# A nanobody against the helices of tubulin-specific chaperone A

The starting design was a 120-residue nanobody modelled against a helical face of tubulin-specific chaperone A from Xylaria bambusicola. All structures and binding effects described here were inferred by computation, and none was observed experimentally.

Target sequence: MPAPSPLVIATQSVQRLVKEDSYYRKELAQQTERVKKIEAELKTSPDSADGNAAFILKQEQKAVEETRGIFVPLRERIVEAMQRLEERIATAESEGAAADDIAQGNEALKLARDLKPPVA

Starting nanobody: QVQLQESGGGLVQAGGSLRLSCAASGSDLFILRAGWYRQAPGKQRELLASINGYSITNYADSVKDRFTISRDNAKNTVYLQINSLKPEDTAVYYCNSRIMTPDSPAESYWGQGTQVTVSS

The predicted pose of the binder on its target:
């Protein structure tokens, strides 16, 4: 396989970062659900709850906050990658590069622009 | 199917540096969070550094001025740069990674370890 062009590399960078955003959103949802489950167990059965449950709750709450902290820095990286991709598309259009590669770059930009706002 | 492989250990003189790598093998995977640990003979395994996203890093006080954790998501690889090595840094170094795939929730994996030996 020949080495990918700079346009293809920039496209793939945006695609990877958009996928990273989706994985961390999924992790945050899973972490949040675990916290809710532990909170419900402590509320409905406080005398029978495992003595570790309160400690585990604190650890899971900290994990949620660490995951929440990812989204603003990740969005900054996405914006930077989009800017580089926009530059590569413009160069590729002026040089007459393959239309499929340009279309894939534009599609990656659309996916990045359509992302939900960063989790706060 | 997911396996972690540490590399980059070896024998080094005091004051030297090494770069440890932890590569995740498998299709279509993403490292959500990773950490580096070490265990010297007769001691408990200790957490040295962790990375969540690209900008949320934590370091043990004993190493924070000498060790740097980083990641390359295109290669699914996490790195530990270990500088100004001392004989007391001699240990087996392990990586732990929390990894998600499209078809399964995130799980934690351990590598088998890489030996670092620091001579006077």
């Amino acid at each position: 396989m020949p080495a990918p062009s700079p346009l293809v590399i920039a496209t793939q960078s945006v695609q990877r970062l958009v996928k990273e955003d989706s994985y961390y959103r999924k992790e945050l949802a899973q972490q949040t659900e675990r916290v809710k489950k532990i909170e419900a167990e402590l509320k409905t059965s406080p005398d029978s709850a495992d003595g570790n449950a309160a400690f585990i709750l604190k650890q899971e709450q900290k994990a949620v906050e660490e995951t929440r902290g990812i989204f603003v820095p990740l969005r900054e990286r996405i914006v930077e990658a989009m800017q580089r991709l926009e530059e590569r598309i413009a160069t590729a259009e002026s040089e007459g590069a393959a239309a499929d590669d340009i279309a894939q770059g534009n599609e990656a930009l659309k996916l990045a622009r359509d992302l939900k706002p960063p989790v706060a | 199917q997911v396996q972690l492989q540490e590399s980059g250990g070896g024998l080094v003189q005091a004051g030297g540096s090494l770069r440890l790598s932890c590569a995740a093998s498998g299709s279509d995977l993403f490292i959500l969070r990773a950490g580096w640990y070490r265990q010297a003979p007769g001691k408990q395994r200790e957490l040295l550094a962790s990375i969540n996203g690209y900008s949320i890093t934590n370091y043990a006080d004993s190493v924070k001025d000498r060790f740097t954790i980083s990641r390359d998501n295109a290669k699914n690889t996490v790195y530990l740069q270990i500088n100004s090595l001392k004989p007391e840094d001699t240990a087996v170094y392990y990586c732990n990674s929390r990894i998600m795939t499209p078809d399964s929730p995130a799980e934690s994996y351990w590598g088998q370890g890489t030996q670092v030996t620091v001579s006077s």

Numbering runs sequentially along each chain, without an antibody numbering scheme.

The nanobody's CDR1 laid Phe30 and Leu32 against the target's Tyr23 and Tyr24. In CDR2, Tyr54 reached target Glu20 and Arg77, while Asn52 and Ile56 rested on target Ile70. CDR3 paired Arg98 with target Glu27 and set Met100 against target Tyr23, Lys26 and Glu27. The framework joined in through Arg71, Asn73 and Ala74, which met target Tyr24, Glu20 and Arg16, respectively.

Every mutation was in the nanobody. Each mutant was built on and compared with the reference, meaning the best design up to that point.

## CDR1 and CDR2 around target Glu20

The F30L mutant's predicted affinity for the target decreased sharply. Phe30 had lain against target Glu20, Tyr23 and Tyr24, and with leucine the complex could not be modelled with confidence. Leucine is smaller and lacks a flat aromatic face, so it may have given too little support in this version of the interface.

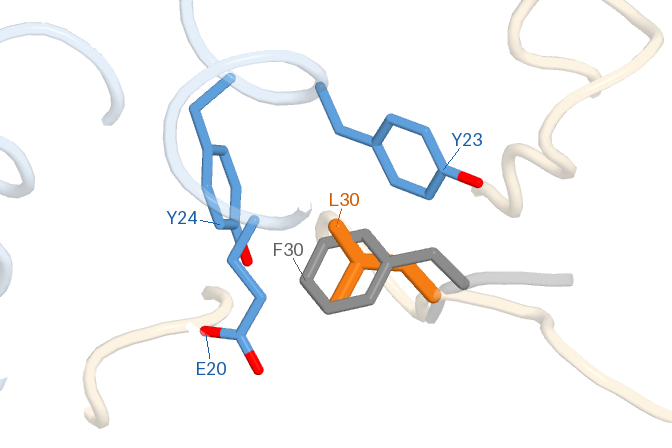
F30L beside target Glu20, Tyr23 and Tyr24, with the old side chain in gray, the new one in orange and target residues in blue. Throughout, dashed lines are the polar contacts of just the one model drawn; the description keeps to bonds found in a majority of the models.

With Y54W, the binder was expected to bind far less tightly, and its placement became uncertain. Tyr54 had hydrogen-bonded to target Glu20 while lying against that residue and Arg77. Tryptophan is bulkier and carries its hydrogen-bond donor in a different place, which plausibly made it a poor fit.

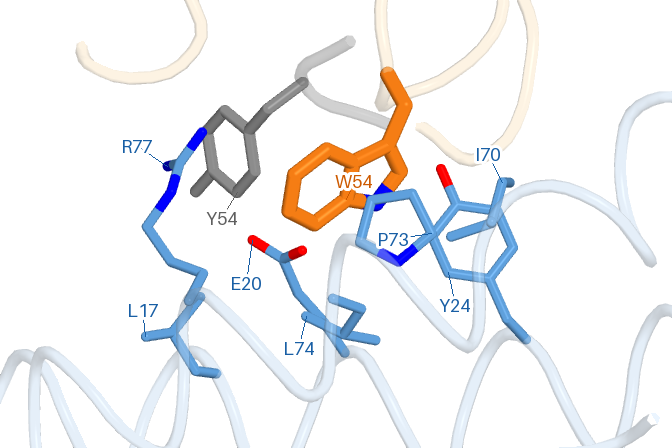
Y54W among target Leu17, Glu20, Leu74 and Arg77.

With the reference as the baseline, Y54F plus S55R greatly lowered predicted affinity. No reliable binding mode emerged. Phenylalanine removed the hydroxyl available to target Glu20, while arginine put a long, charged side chain where Ser55 had only grazed target Pro73. Either could have been responsible.

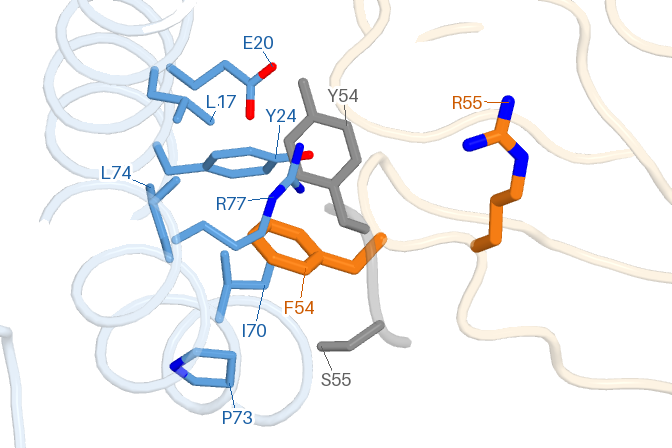
Y54F and S55R, with target Glu20, Pro73 and Arg77.

## Loop positions around target Tyr24 and Glu27

Predicted binding went down steeply with S55G and R98K, and the model gave no dependable pose. Arg98 had formed a salt bridge with target Glu27, despite sitting near the like charge of target Arg34. Lysine keeps the charge but has less reach and fewer hydrogen-bond donors. Glycine at the scarcely engaged position 55 might also have loosened CDR2.

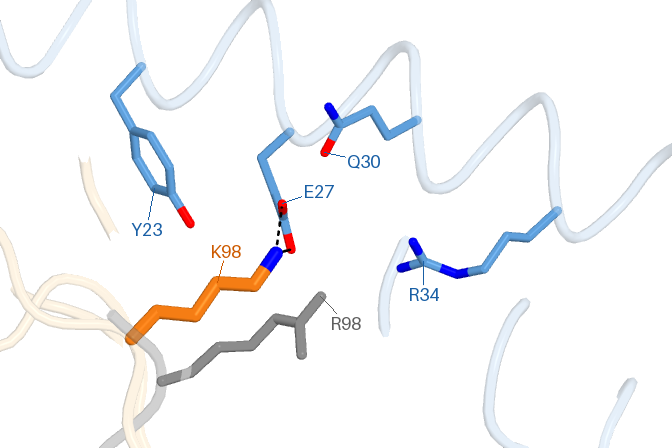
R98K near target Tyr23, Glu27, Gln30 and Arg34.

The computed affinity of the R33L, Y54W mutant decreased heavily, again without a trustworthy pose. Arg33 had no persistent contact with the target to lose. Since Y54W alone had already caused a large drop, this mutant said little about leucine at 33.

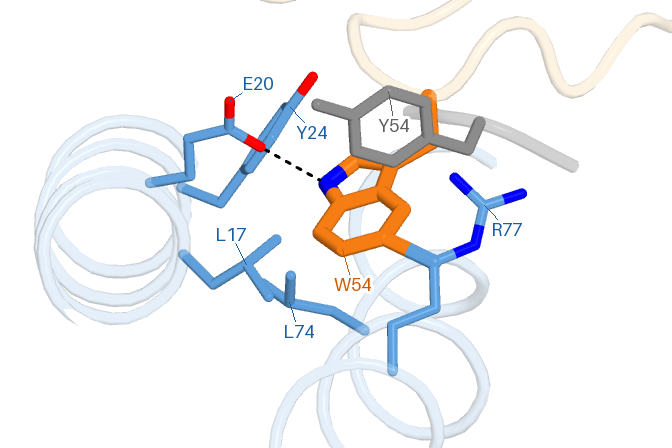
Y54W with target Leu17, Glu20, Tyr24 and Arg77.

With F30Y and L32N, the binder was expected to bind much less tightly, and its position was unresolved. Phe30 and Leu32 had both leaned on target Tyr23 and Tyr24, with Leu32 also touching Glu27 and making a backbone hydrogen bond to Tyr24. Both replacements added polarity against the rings, a possible cost that could not be assigned to either alone.

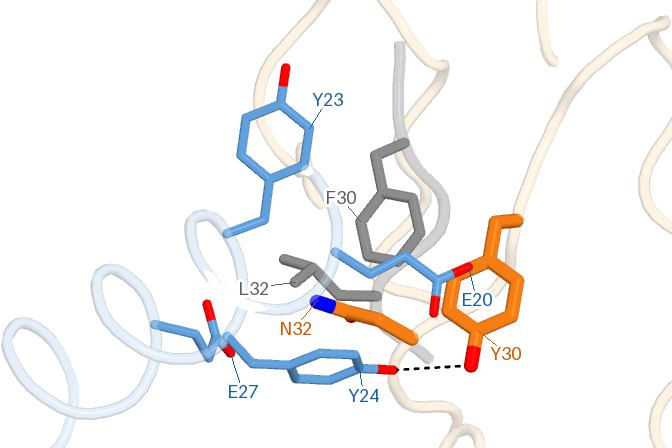
F30Y and L32N against target Glu20, Tyr23, Tyr24 and Glu27.

Relative to the reference, I31L with A106G lowered predicted affinity by a wide margin and left no credible pose. Ile31 had only brushed target Tyr24, as Ala106 had target Glu27 and Gln30. Such light contacts did not explain the loss, although altered branching or added flexibility might have reshaped the loops.

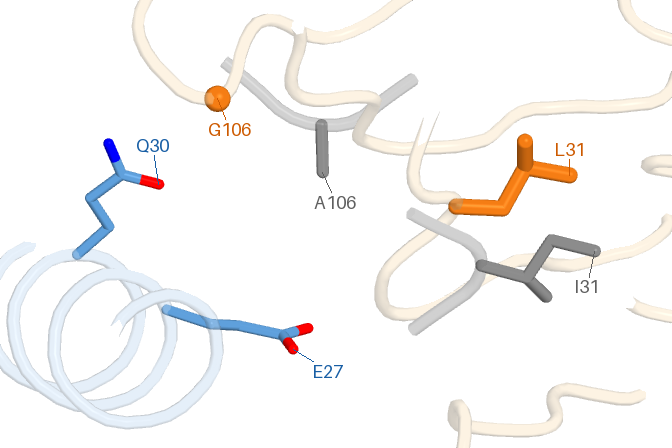
A106G and I31L, with target Glu27 and Gln30.

With T101V, modelled binding stayed about where it was. Thr101 in CDR3 had just reached target Lys26, and the similarly sized valine made no lasting target contact. The threonine hydroxyl seemed to contribute little, and the starting design remained the reference.

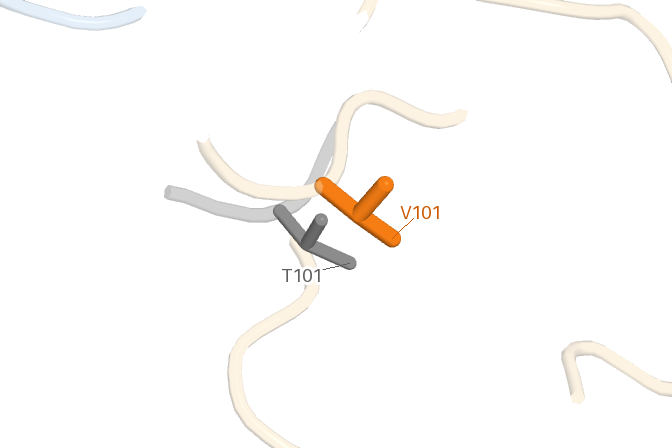
T101V, with no target residue close enough to be drawn.

## The surface around target Ile70 and its flanks

The I56V mutant's predicted affinity decreased dramatically, and the nanobody could not be placed reliably. Ile56 had covered target Gly69 and Ile70. Glycine leaves a helix surface open to close approach, and valine, one carbon shorter, may have been unable to fill that space.

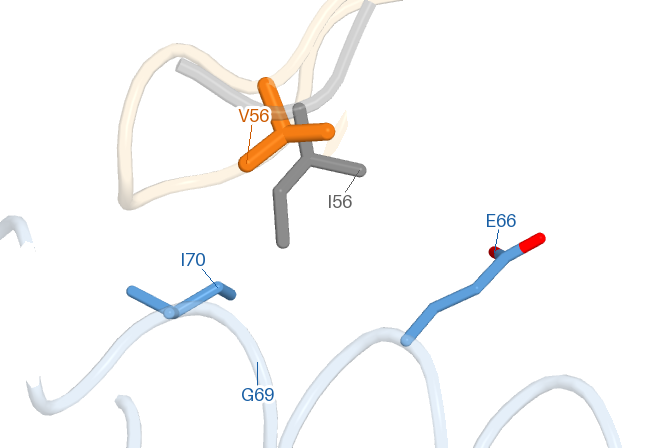
I56V laid onto the earlier design's pose, beside target Glu66, Gly69 and Ile70.

With Y54M, the binder was expected to bind less tightly. Methionine settled against target Ile70, Pro73, Leu74 and Arg77, giving up the tyrosine's contact and hydrogen bond with Glu20. The binder's Asn73 also lost its bond to Glu20, and Ile56 left Ile70. Elsewhere, binder Arg98 gained packing against target Glu27, and the Ala106 backbone bonded to target Gln30. These additions apparently did not make up for what was lost.

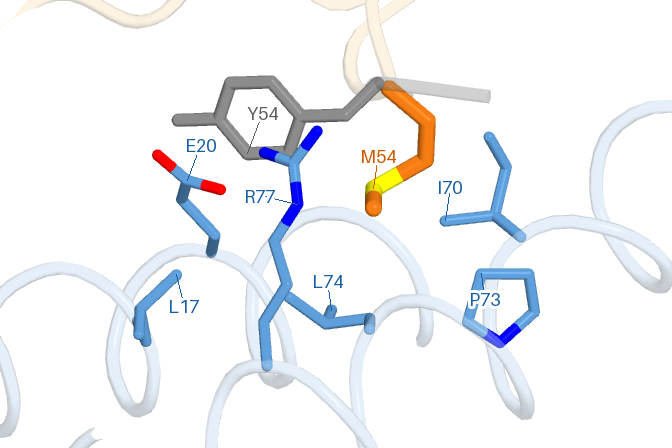
Y54M among target Glu20, Ile70, Pro73, Leu74 and Arg77.

Against the reference, R33T with R98Y lowered computed affinity severely, leaving the pose in doubt. Tyrosine could not reproduce the Arg98 salt bridge to target Glu27, whereas Arg33 had no stable target partner. The lost bridge was the likelier cause, though neither mutation was tested alone.

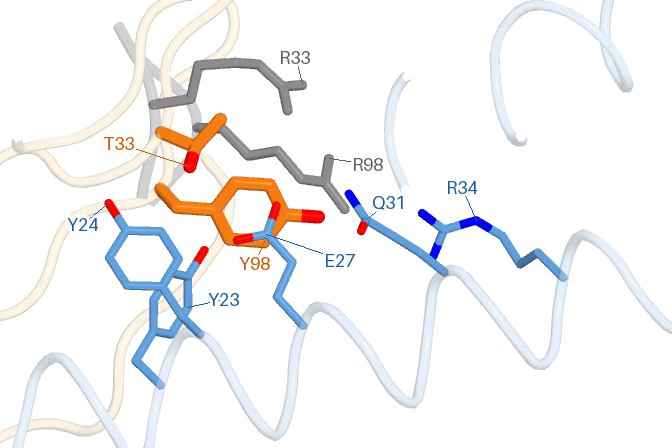
R98Y and R33T, with target Tyr24, Glu27 and Arg34.

Predicted binding went up with F30L and N52M, and this mutant became the reference. Leu30 kept the phenylalanine's contacts with target Glu20, Tyr23 and Tyr24. Where Asn52 had touched only Ile70, the longer, nonpolar Met52 spread across target Tyr24, Glu66, Thr67 and Ile70, linking the two helices. The binder also gained a backbone hydrogen bond from Asp28 to target Tyr23 and a salt bridge from Arg33 to target Glu66.

Because F30L alone had fared so poorly, Met52 evidently made the difference in the presence of Leu30, probably by filling space that asparagine left open. N52M was never tried alone, so any benefit from leucine remained unknown.

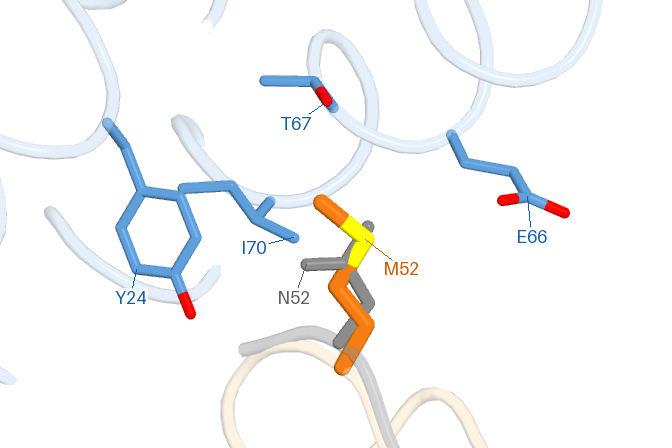
N52M against target Tyr24, Glu66, Thr67 and Ile70.

## The residues facing target Tyr24

The predicted affinity of the L32W, P102I mutant decreased sharply, with no well-defined complex. In the new reference, Leu32 lay against target Tyr24 and Glu27 and kept its backbone bond to Tyr24, while Pro102 rested on target Tyr23. Tryptophan could have crowded the interface, and removing proline could have relaxed CDR3.

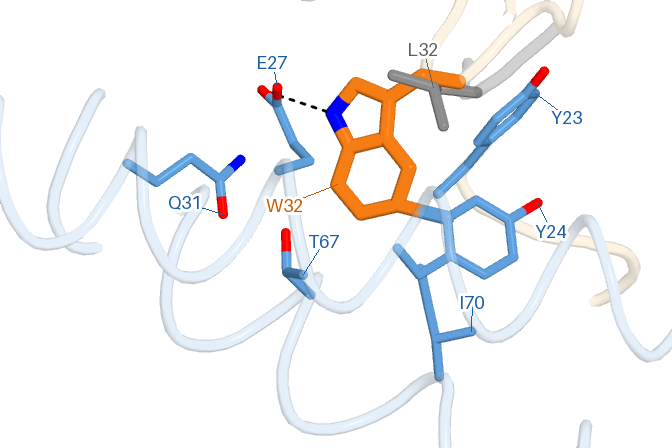
L32W with target Tyr23, Tyr24, Glu27 and Ile70.

With G53A, the binder was expected to bind far less tightly. The backbone hydrogen bond to target Tyr24 survived, and the new methyl group touched Tyr24 and Ile70. Binder Arg98 also gained packing against target Glu27. However, Met52 came off Tyr24, and framework Asn73 and Ala74 no longer lay against target Glu20 and Arg16. The methyl group probably acted as a wedge, displacing more useful contacts than it made.

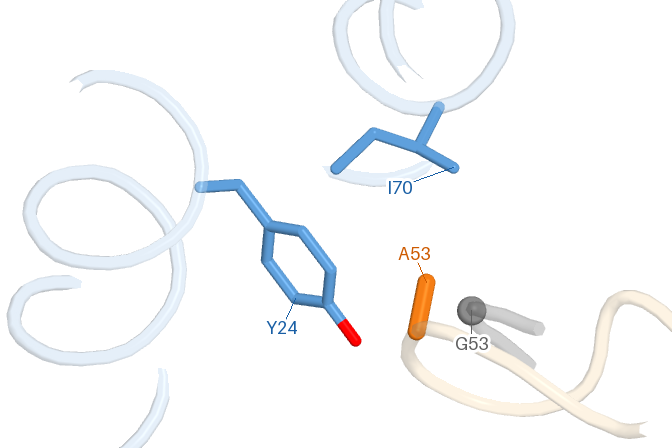
G53A beside target Tyr24 and Ile70.

Compared with the reference, L32W alone greatly lowered predicted affinity and left the binding mode uncertain. Tryptophan was thus sufficient for a large loss without P102I. The space that leucine occupied against target Tyr24 and Glu27 seemed too tight for an indole ring.

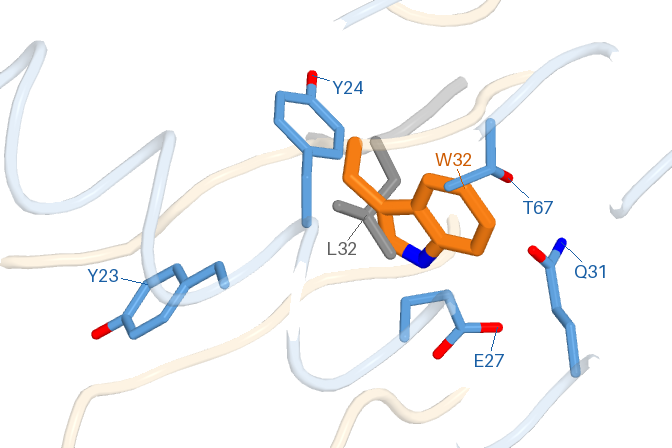
L32W near target Tyr23, Tyr24, Glu27 and Thr67.

## The polar contacts and the CDR3 edge

With R33K, modelled binding went up, and this mutant became the reference, carrying F30L and N52M with it. Lysine kept the salt bridge that arginine had made with target Glu66, while framework Ala74 lost contact with target Arg16. The contacts did not explain the gain, though the slimmer lysine may have fitted the ion pair more comfortably.

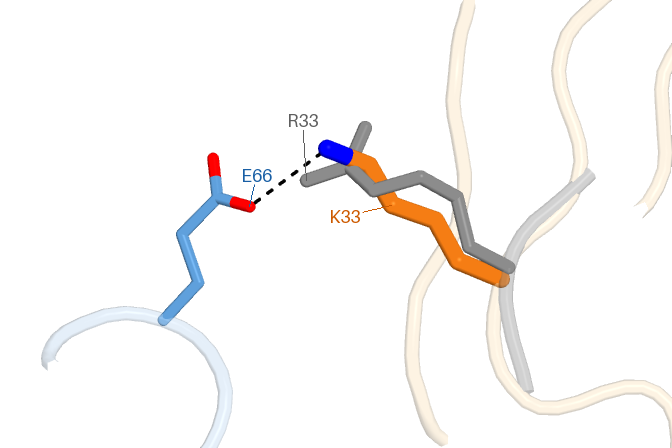
R33K beside target Glu66.

The L30Y, Y54N mutant's predicted affinity decreased. Tyr30 kept the leucine's contacts with target Glu20, Tyr23 and Tyr24. The short Asn54 held only target Arg77, losing the tyrosine's packing against Leu17 and Glu20 and its hydrogen bond to Glu20. Binder Asp28 also lost its backbone bond to target Tyr23, although Arg98 gained packing against target Glu27. Position 54 looked the likelier source of the drop, but the pairing left that open.

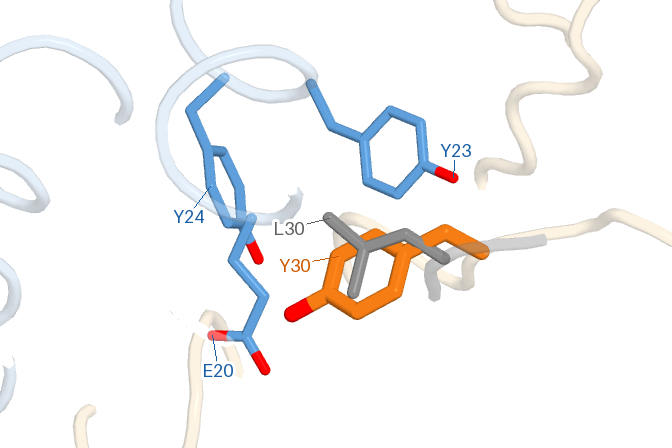
L30Y against target Glu20, Tyr23 and Tyr24.

With K33N and Y54Q, the binder was expected to bind much less tightly. Neutral Asn33 lost the salt bridge to target Glu66, and Gln54 retained target Arg77 but neither Leu17 nor Glu20. Met52 also slipped off target Tyr24. Regained contacts of binder Ala74 with target Arg16 and binder Pro102 with target Tyr23 seemed poor compensation for weakening both polar anchors.

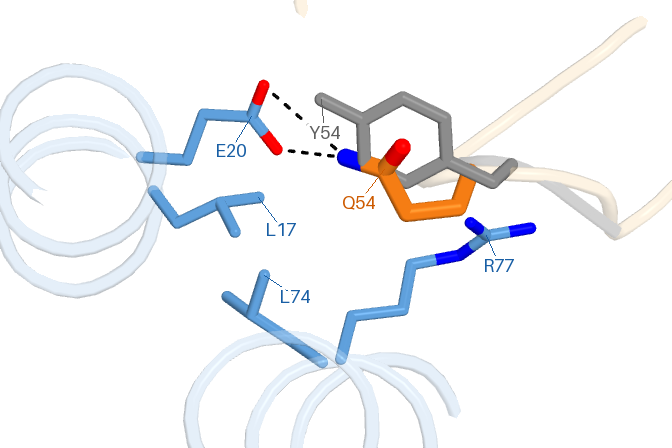
Y54Q among target Leu17, Glu20, Leu74 and Arg77.

On this reference, T101V kept predicted affinity near baseline and was not carried forward. Threonine and valine both only skimmed target Tyr23, again suggesting a peripheral position indifferent to this swap.

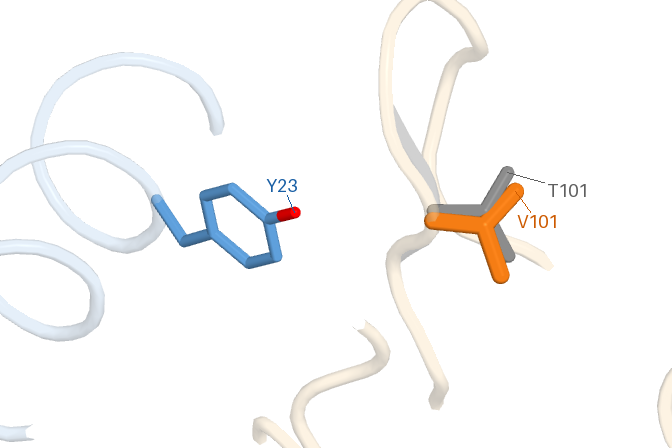
T101V near target Tyr23.

## The resulting complex

The best design overall carried F30L, R33K and N52M. Its predicted binding was far better than that of the starting design, and its interface was modelled with confidence. That model also showed a salt bridge between binder Asp28 and target Lys19.

Best design: QVQLQESGGGLVQAGGSLRLSCAASGSDLLILKAGWYRQAPGKQRELLASIMGYSITNYADSVKDRFTISRDNAKNTVYLQINSLKPEDTAVYYCNSRIMTPDSPAESYWGQGTQVTVSS

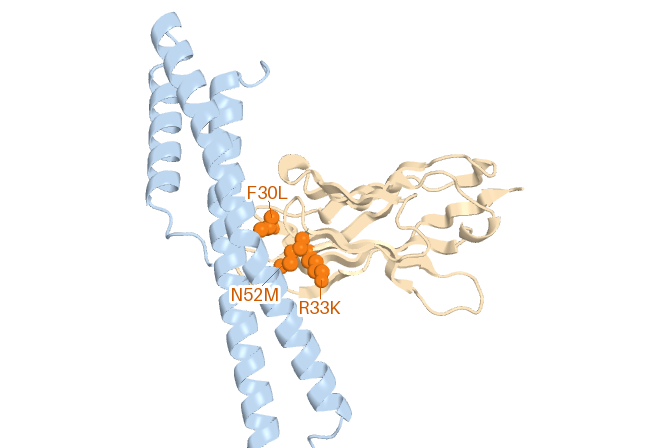
The whole final complex, with the target in pale blue, the binder in pale orange and side chains that differ from the start as orange spheres.

## What this target wants from a binder

The predictions favored close, nonpolar packing around target Tyr23, Tyr24 and Ile70. On the binder, that meant leucine at 32, methionine at 52 spanning the helices, and isoleucine at 56, with Met100 covering target Tyr23, Lys26 and Glu27. Leucine at 30 was accommodated when Met52 came with it. Position 53 did best as glycine, bonding to target Tyr24 through its backbone.

Around that core, the models favored a partner for each of the target's nearby glutamates: Tyr54 and framework Asn73 for Glu20, Arg98 for Glu27, and lysine in preference to arginine at 33 for Glu66. Tyrosine at 54 combined reach, a packing surface and a hydroxyl, and no mutant replacing it matched its reference.

The predictions argued against added bulk at 32 or 53, shortening Ile56 and replacing Tyr54. They also discouraged changing Arg98 or neutralizing Lys33, although that evidence came only from paired mutations.